User: What is the target, and where does the binder sit on it?

Advisor: The target is a KTSC domain-containing protein from Alteribacter, possibly just one domain of it. The binder, a nanobody, covers a site made of a helical stretch, neighboring strands and loops. The structures and binding changes we discuss are all computed predictions, not measurements.

User: Here are the sequences, numbered straight along each chain rather than by an antibody scheme.

Target: MEMEFVQINDQQVKSLAYDDMNQQLHVRYQNGEYLVYYGVKKADYVALQGTADTAGFIDSKIALDYRSERMN

Starting nanobody: QVQLVESGGGLVQAGGSLRLSCAASGATVDFYMMTWFRQAPGKEREFVAAVRRGSSYPTYLPSVKGRFTISRDNAKNTVYLQMSSLKPEDTAVYYCGGIEFGGYGRSTQYIYWGQGTQVTVSS

Folding the sequences together gives this model.
Amino acid sequence: MEMEFVQINDQQVKSLAYDDMNQQLHVRYQNGEYLVYYGVKKADYVALQGTADTAGFIDSKIALDYRSERMN
Amino acid sequence: QVQLVESGGGLVQAGGSLRLSCAASGATVDFYMMTWFRQAPGKEREFVAAVRRGSSYPTYLPSVKGRFTISRDNAKNTVYLQMSSLKPEDTAVYYCGGIEFGGYGRSTQYIYWGQGTQVTVSS
């Protein structure tokens, strides 16, 4: 399975990757933290890709709607 | 057991200010993210603001940006919401939330909610 991180121009988010097969959103933060959100619908990832405020979208739409793990 | 407790709500005239506080009991939890949500009667819960541990970049609902300020005091395990230029549309029960991860390294989130504090803005 191939998953590539896309670099993000955001004060808090460094890069994102979406594992479409497993519906997992990978978020790497500028401070070095790495979170995975589970069961993230493709439509929410597409909306996240279109936002001007990546960190704000995650905080308002992803963080409390989807279970997560901190990987590090 | 960790509990979040909000305070500082009340009745205020439009244009006024209030400061909400939310404190954690059971005290040693280092929240990854602390948030404020609000819910008016008959409406869905709405995100207001969030701030991550160690971050200088809080996030806000666009309609409150510039009027509300979230801040946290990690030593007291407390988050604040300073509200100014209040409008009748801001009337709601305001809930504090917190996300923590339960261990070092790879760890699963836990989410905590407070009971809410009423804010009423009269015209």

Each design makes replacements in the parent sequence, the best nanobody so far. In CDR3, Ser107 forms a backbone-to-backbone hydrogen bond with target Arg70. Would Ser107Thr hurt binding?

Advisor: No, it likely has no real effect, and the parent sequence stays. Threonine keeps the same bond, which uses only main-chain atoms and probably leaves room for an extra methyl group.

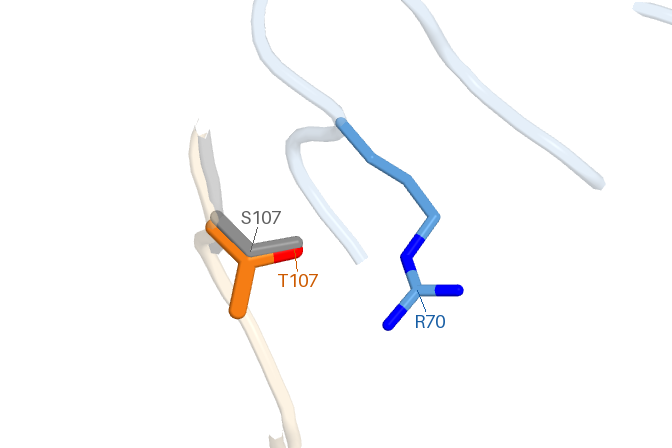
Ser107Thr beside target Arg70, with the old side chain gray, the new one orange and target residues blue. Dashes in these pictures mark polar contacts in a single prediction; some don't hold up in repeat predictions, and the text doesn't count them.

User: Also in CDR3, Phe101 packs against target Leu35, Glu69 and Arg70, while Gln109 lies against target Arg67 and Ser68 and hydrogen-bonds to the latter. Describe how Phe101Gly+Gln109Ala binds compared with the parent sequence.

Advisor: It is predicted to bind more weakly, so neither replacement is kept. Gly101 has no stable contact, Ala109 only grazes target Ser68, and binder residues 103 and 107 lose their backbone bonds to target Arg70. Removing so much side chain probably loosens the loop, though the blame can't be divided.

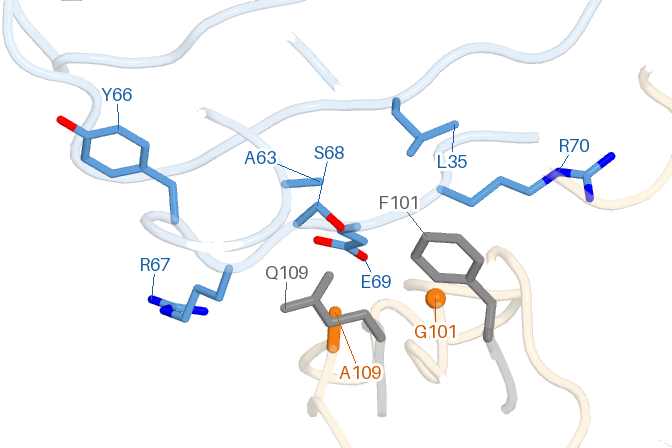
Phe101Gly+Gln109Ala with target Leu35, Ala63 and Tyr66 through Arg70.

User: Ala50 in CDR2 rests against target Asp59. What is the effect of Ala50Pro?

Advisor: Negative, by prediction. Proline touches target Asp59 and Ser60, but nearby contacts reshuffle, and the binder's Phe37 loses target Leu64. The rigid ring may distort the strand that faces the target's helix.

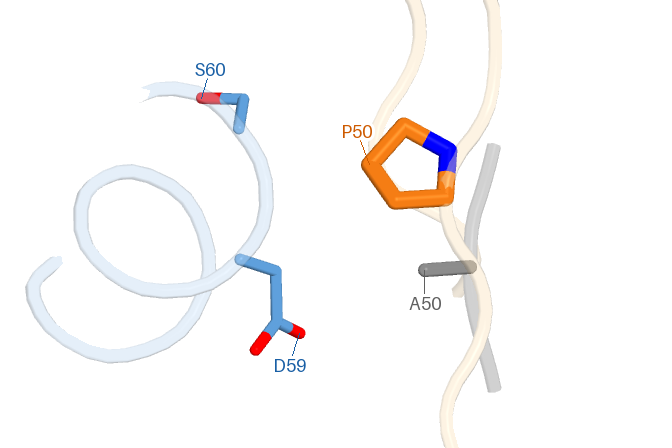
Ala50Pro with target Asp59 and Ser60.

User: Back to Gln109, which contacts target Arg67 and Ser68. True or false: Gln109Asn binds less tightly than the parent sequence.

Advisor: False; it is predicted to bind more tightly and becomes the parent sequence. Asparagine keeps those contacts and adds a hydrogen bond to the backbone of target Ser68. Being one carbon shorter probably places its amide better against the main chain.

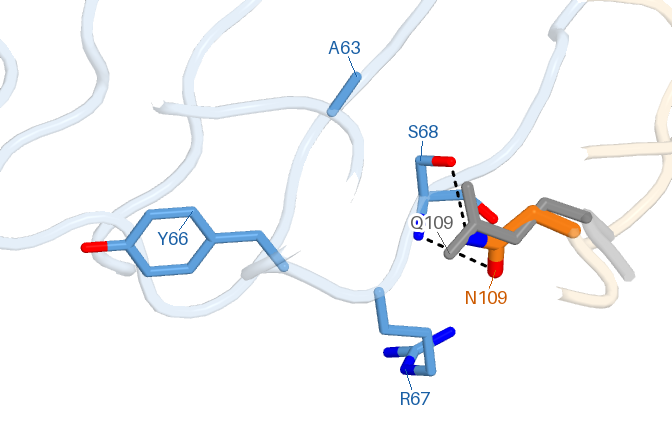
Gln109Asn with target Ala63, Tyr66, Arg67 and Ser68.

User: Gly103 in CDR3 makes a backbone hydrogen bond to target Arg70. What would you anticipate from Gly103Met?

Advisor: A predicted improvement, so it joins Asn109 in the parent sequence. The contacts don't explain the gain: the bond is gone, and methionine merely brushes target Arg67. Replacing a flexible glycine may favor a different loop shape.

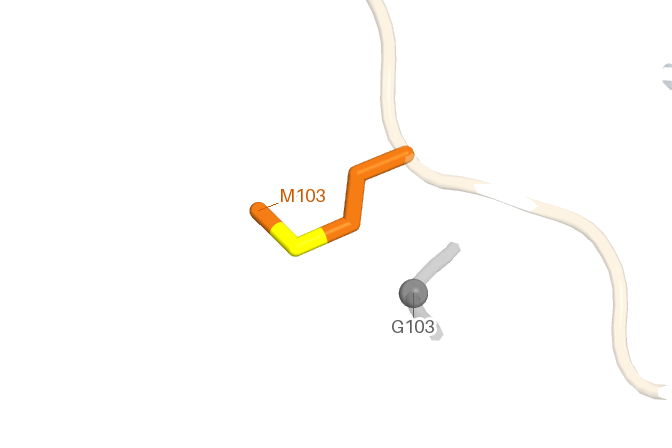
Gly103Met, with the parent overlaid on the variant's pose and no target residue near enough to draw.

User: Phe101 now lies against target Leu35, Ser68, Glu69 and Arg70. Would Phe101Leu hurt binding?

Advisor: Yes, it's predicted to hurt badly. Leucine retains only target Arg70, and the binder's Arg106 and Ser107 lose the backbone bonds they make to target Arg67 in this parent. A broad aromatic ring seems to span this patch in a way that a smaller hydrophobic group cannot.

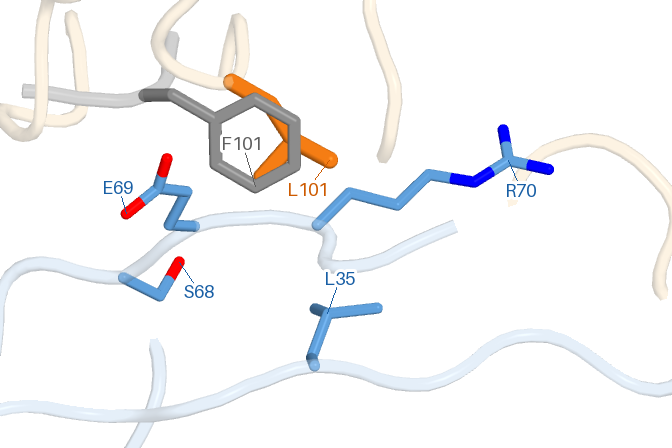
Phe101Leu with target Leu35, Ser68, Glu69 and Arg70.

User: Thr108 in CDR3 only skims target Leu64 through Arg67. How does Thr108Tyr compare with the parent sequence?

Advisor: It should bind more weakly. Tyrosine packs against target Tyr38, Arg67 and Glu69, but the nanobody shifts, and its Arg52 loses a salt bridge to target Glu33. The ring's new contacts apparently come at the cost of the fit elsewhere.

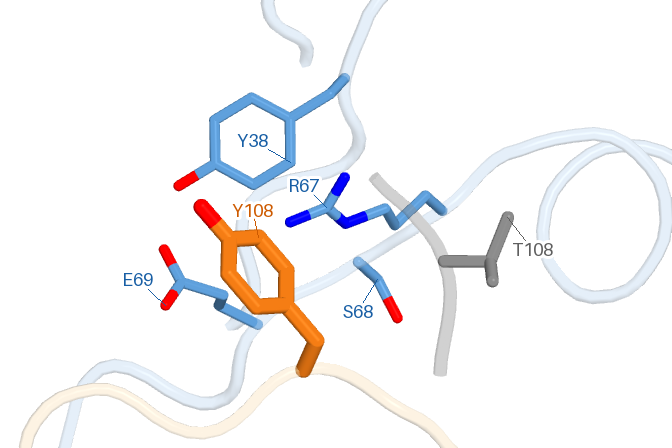
Thr108Tyr with target Tyr38, Arg67, Ser68 and Glu69, the parent overlaid on the variant's pose.

User: Near that lightly touching Thr108, Arg106 makes a backbone hydrogen bond to target Arg67. What is the effect of Arg106Asp+Thr108Val?

Advisor: Negative, in the prediction. Asp106 has no lasting contact, and Val108 just grazes target Arg67, Ser68 and Glu69. A negative charge near target Glu69 could be unfavorable, but the loss of threonine's hydroxyl could matter too.

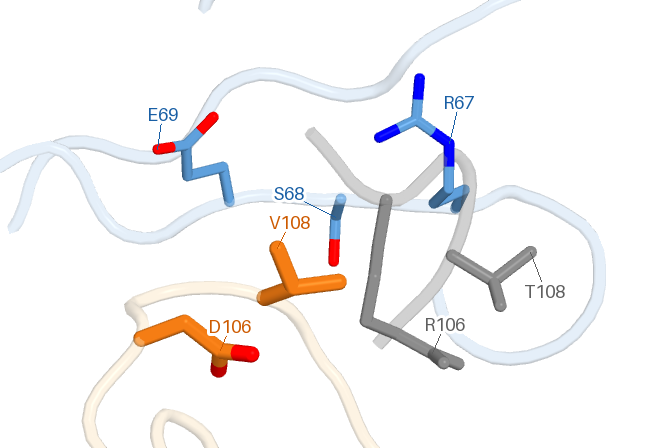
Arg106Asp+Thr108Val with target Arg67, Ser68 and Glu69, the parent overlaid on the variant's pose.

User: Arg52 in CDR2 hydrogen-bonds to target Gln12, packs against Tyr29 and forms a salt bridge with Glu33. True or false: Arg52Asn binds less tightly.

Advisor: True, predicted binding is far weaker. The variant has no reliable placement on the target, so its contacts can't be read. Asparagine presumably lacks both the reach and the positive charge to tie those residues together.

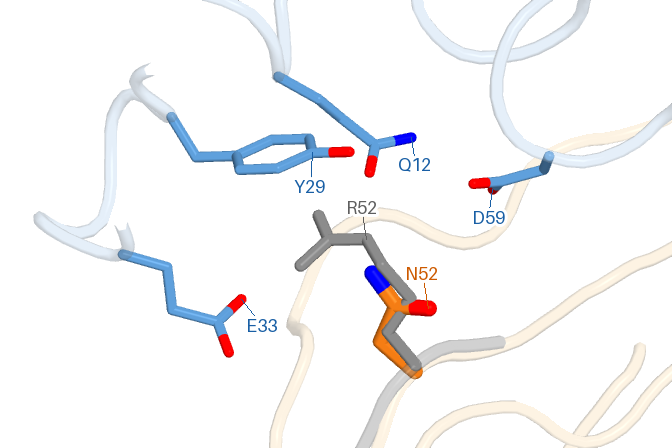
Arg52Asn laid onto the parent's pose, with target Gln12, Tyr29, Glu33 and Asp59.

User: Thr59, at the end of CDR2, sits against target Ala55, Gly56 and Asp59 and hydrogen-bonds to that aspartate. What do you expect from Thr59Val?

Advisor: A steep predicted decline. Valine still touches target Gly56 and Asp59, but the hydrogen bond and the Ala55 contact disappear. The two side chains are nearly the same shape, so the hydroxyl is probably what counts: valine offers the carboxylate only a methyl group.

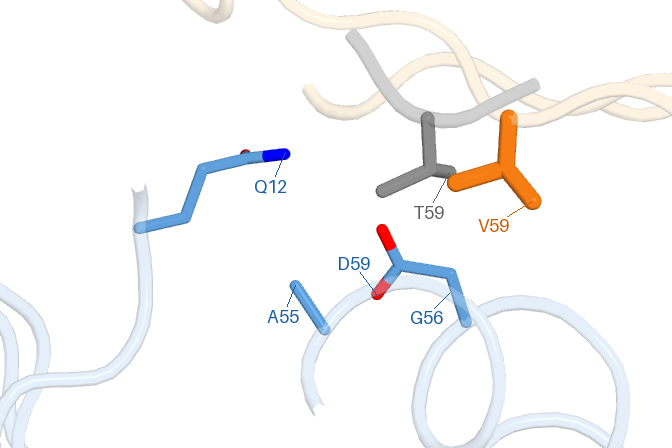
Thr59Val with target Gln12, Ala55, Gly56 and Asp59.

User: Arg52 engages target Gln12, Tyr29 and Glu33, and Tyr57 in the same loop packs against target Gln12 with a backbone hydrogen bond. Would Arg52Leu+Tyr57Trp hurt?

Advisor: Yes, severely, according to the prediction, and no trustworthy arrangement of the complex emerges. Leucine can supply neither arginine's salt bridge nor its side-chain hydrogen bond. That may be explanation enough, so this says little about tryptophan at 57.

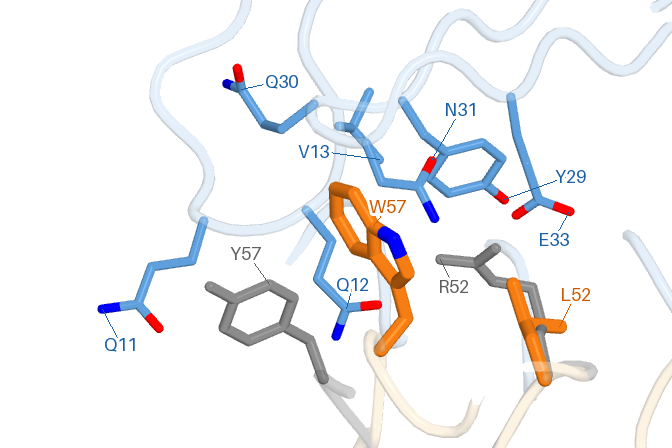
Arg52Leu+Tyr57Trp laid onto the parent's pose, with target Gln11, Gln12, Val13, Tyr29, Gln30, Asn31 and Glu33.

User: Ser107 currently pairs its backbone with that of target Arg67. Describe how Ser107Trp binds relative to the parent sequence.

Advisor: More weakly, as modelled. Tryptophan packs against target Glu69, but the pairing is lost, along with bonds from the binder's Arg106 to target Arg67 and from Asn109 to target Tyr66. Threonine is tolerated here in the starting sequence, so the indole's bulk probably pushes the loop out of line.

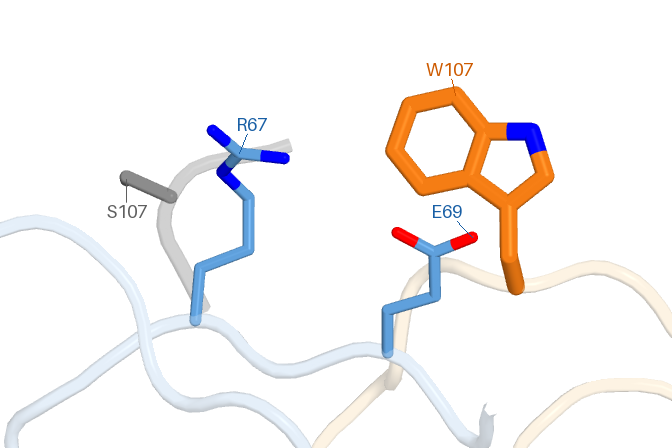
Ser107Trp with target Arg67 and Glu69, the parent overlaid on the variant's pose.

User: In CDR2, Gly54 scarcely meets target Asn31, and Pro58 makes a backbone hydrogen bond to target Gln12. What does Gly54Arg+Pro58Ala do?

Advisor: Positive, by prediction, and both replacements enter the parent sequence. Arg54 makes a backbone hydrogen bond to target Asn31 and packs against Glu33 and Arg70, despite sharing the latter's charge. Ala58 keeps the bond to target Gln12, while the binder's Tyr57 trades its own for contact with target Gln11. The added packing may help, as may releasing proline's constraint; neither replacement is seen alone.

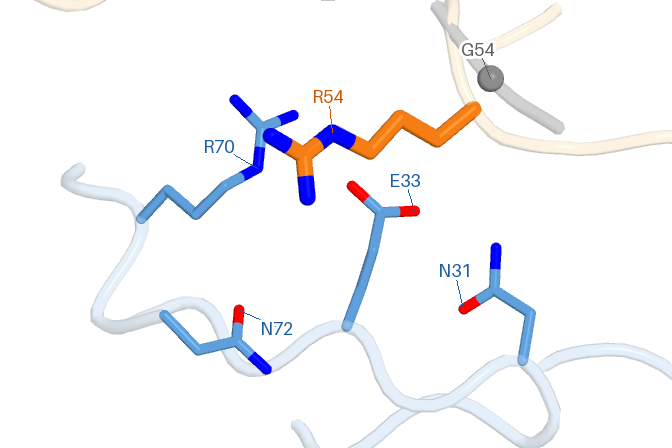
Gly54Arg with target Asn31, Glu33, Arg70 and Asn72.

User: Ala58 reaches target Gln12 through its backbone. True or false: Ala58Tyr binds less tightly than the new parent sequence.

Advisor: True, weaker binding is predicted. Tyrosine keeps the same bond and adds nothing, so the contacts leave the decline unexplained.

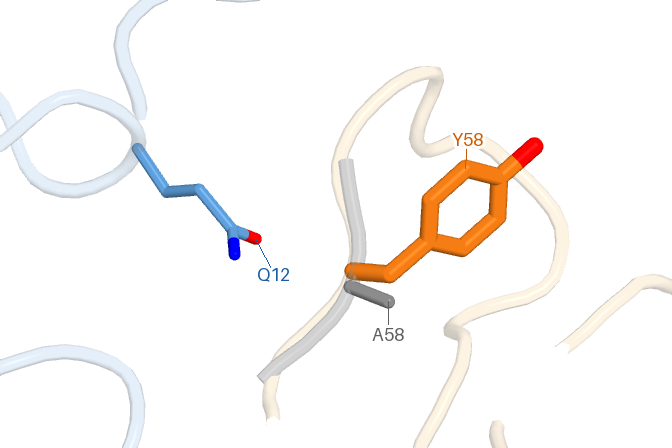
Ala58Tyr with target Gln12.

User: Tyr104 in CDR3 has only a glancing contact with target Arg67. What would you anticipate from Tyr104Trp?

Advisor: A large predicted decline. Tryptophan makes no consistent contact, and losing so faint a touch hardly accounts for the drop. Tyrosine might support the loop's own shape, but that is a guess.

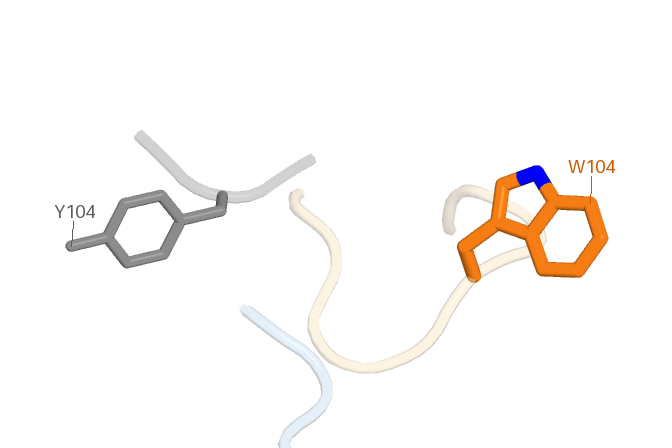
Tyr104Trp, with the parent overlaid on the variant's pose and no target residue near enough to draw.

User: Arg52 still links target Gln12, Tyr29 and Glu33. Would Arg52Tyr hurt binding?

Advisor: Yes, it's predicted to hurt greatly, again leaving the nanobody's position uncertain. Tyrosine offers size and a hydrogen-bonding group but no charge. Together with the asparagine and leucine designs, this suggests a need for a long, positively charged side chain.

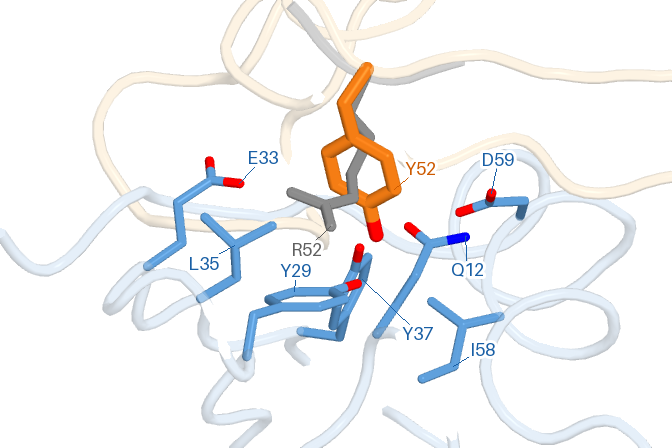
Arg52Tyr laid onto the parent's pose, with target Gln12, Tyr29, Glu33, Leu35, Tyr37, Ile58 and Asp59.

User: Tyr32 in CDR1 leans on target Leu35. How does Tyr32Asp compare with the parent sequence?

Advisor: It is expected to bind more weakly. Aspartate forms a salt bridge with target Arg70, and the binder's Gly102 gains backbone bonds. However, the Leu35 contact goes, and the binder's Phe101 loses target Ser68 and Glu69. The new polar contacts apparently don't repay the lost aromatic packing.

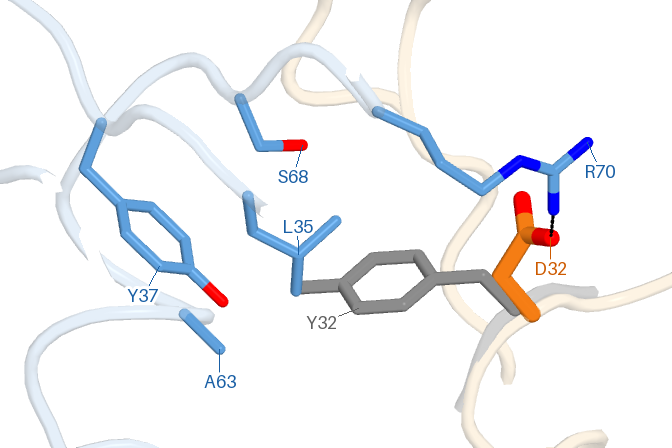
Tyr32Asp with target Leu35, Tyr37, Ala63, Ser68 and Arg70.

User: Gly102 in CDR3 passes lightly over target Arg67 and Ser68. What is the effect of Gly102Arg?

Advisor: Negative, as computed. The arginine finds no stable partner, and the binder's Arg52 loses its bonds to target Gln12 and Glu33. The loop may need glycine's flexibility, or a positive charge may sit poorly near target Arg67.

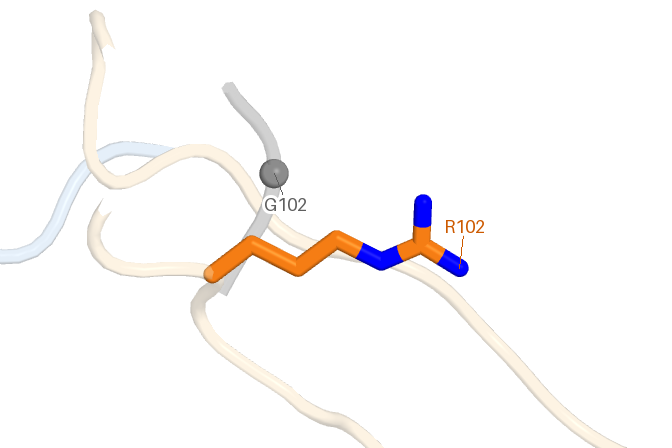
Gly102Arg, with the parent overlaid on the variant's pose and no target residue near enough to draw.

User: Asn109 now hydrogen-bonds to the backbone of target Ala63, Tyr66 and Ser68, bonds to the Ser68 side chain and packs against Arg67. True or false: Asn109Met binds less tightly.

Advisor: True, much less tightly in the prediction. Methionine lies against target Arg67 and Ser68 and pairs backbones with Ser68, but it cannot reproduce the amide's hydrogen bonds. The nanobody shifts, and its Met33 loses target Asp59 and Ala63. A short polar side chain probably anchors this end of CDR3.

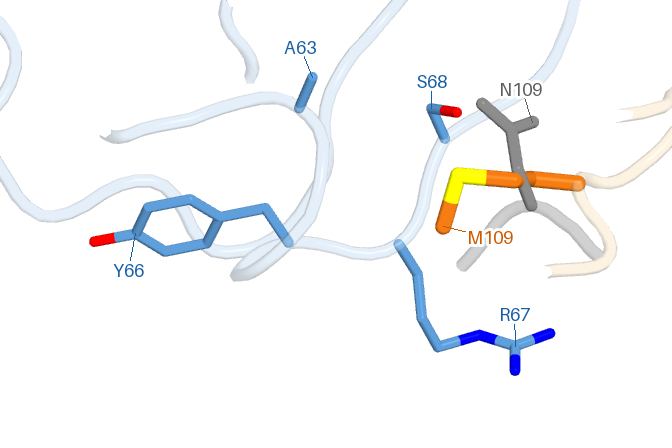
Asn109Met with target Ala63, Tyr66, Arg67 and Ser68, the parent overlaid on the variant's pose.

User: Which design is best overall?

Advisor: The one carrying Gly54Arg+Pro58Ala+Gly103Met+Gln109Asn. It is predicted to bind far better than the starting nanobody, with a confidently modelled interface.

Final sequence: QVQLVESGGGLVQAGGSLRLSCAASGATVDFYMMTWFRQAPGKEREFVAAVRRRSSYATYLPSVKGRFTISRDNAKNTVYLQMSSLKPEDTAVYYCGGIEFGMYGRSTNYIYWGQGTQVTVSS

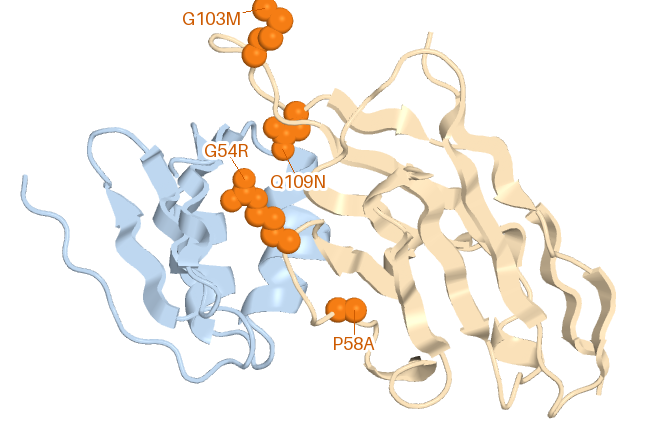
The final complex, with the target pale blue, the binder pale orange and side chains that differ from the start as orange spheres.

User: So what does this target want from a binder?

Advisor: In CDR2, the predictions favor arginine at 52, reaching target Gln12, Tyr29 and Glu33, and threonine at 59, offering a hydroxyl to target Asp59. In CDR3, they favor phenylalanine at 101 across target Leu35 and Ser68 through Arg70, and asparagine at 109 against the target's backbone. The binder's Tyr32 adds aromatic packing on target Leu35, while its Phe37, Ile99 and Ile111 cover target Leu64, though those positions go untested. Arg54 with Ala58 is favored as a pair, and Met103 for reasons that remain unclear.

The predictions argue against giving up the charge at binder position 52, the hydroxyl at 59, the rings at 32 and 101 or the amide at 109. They also disfavor proline at 50 and bulkier residues at 58, 102, 104, 107 and 108, where a new contact, if one forms at all, tends to cost existing ones.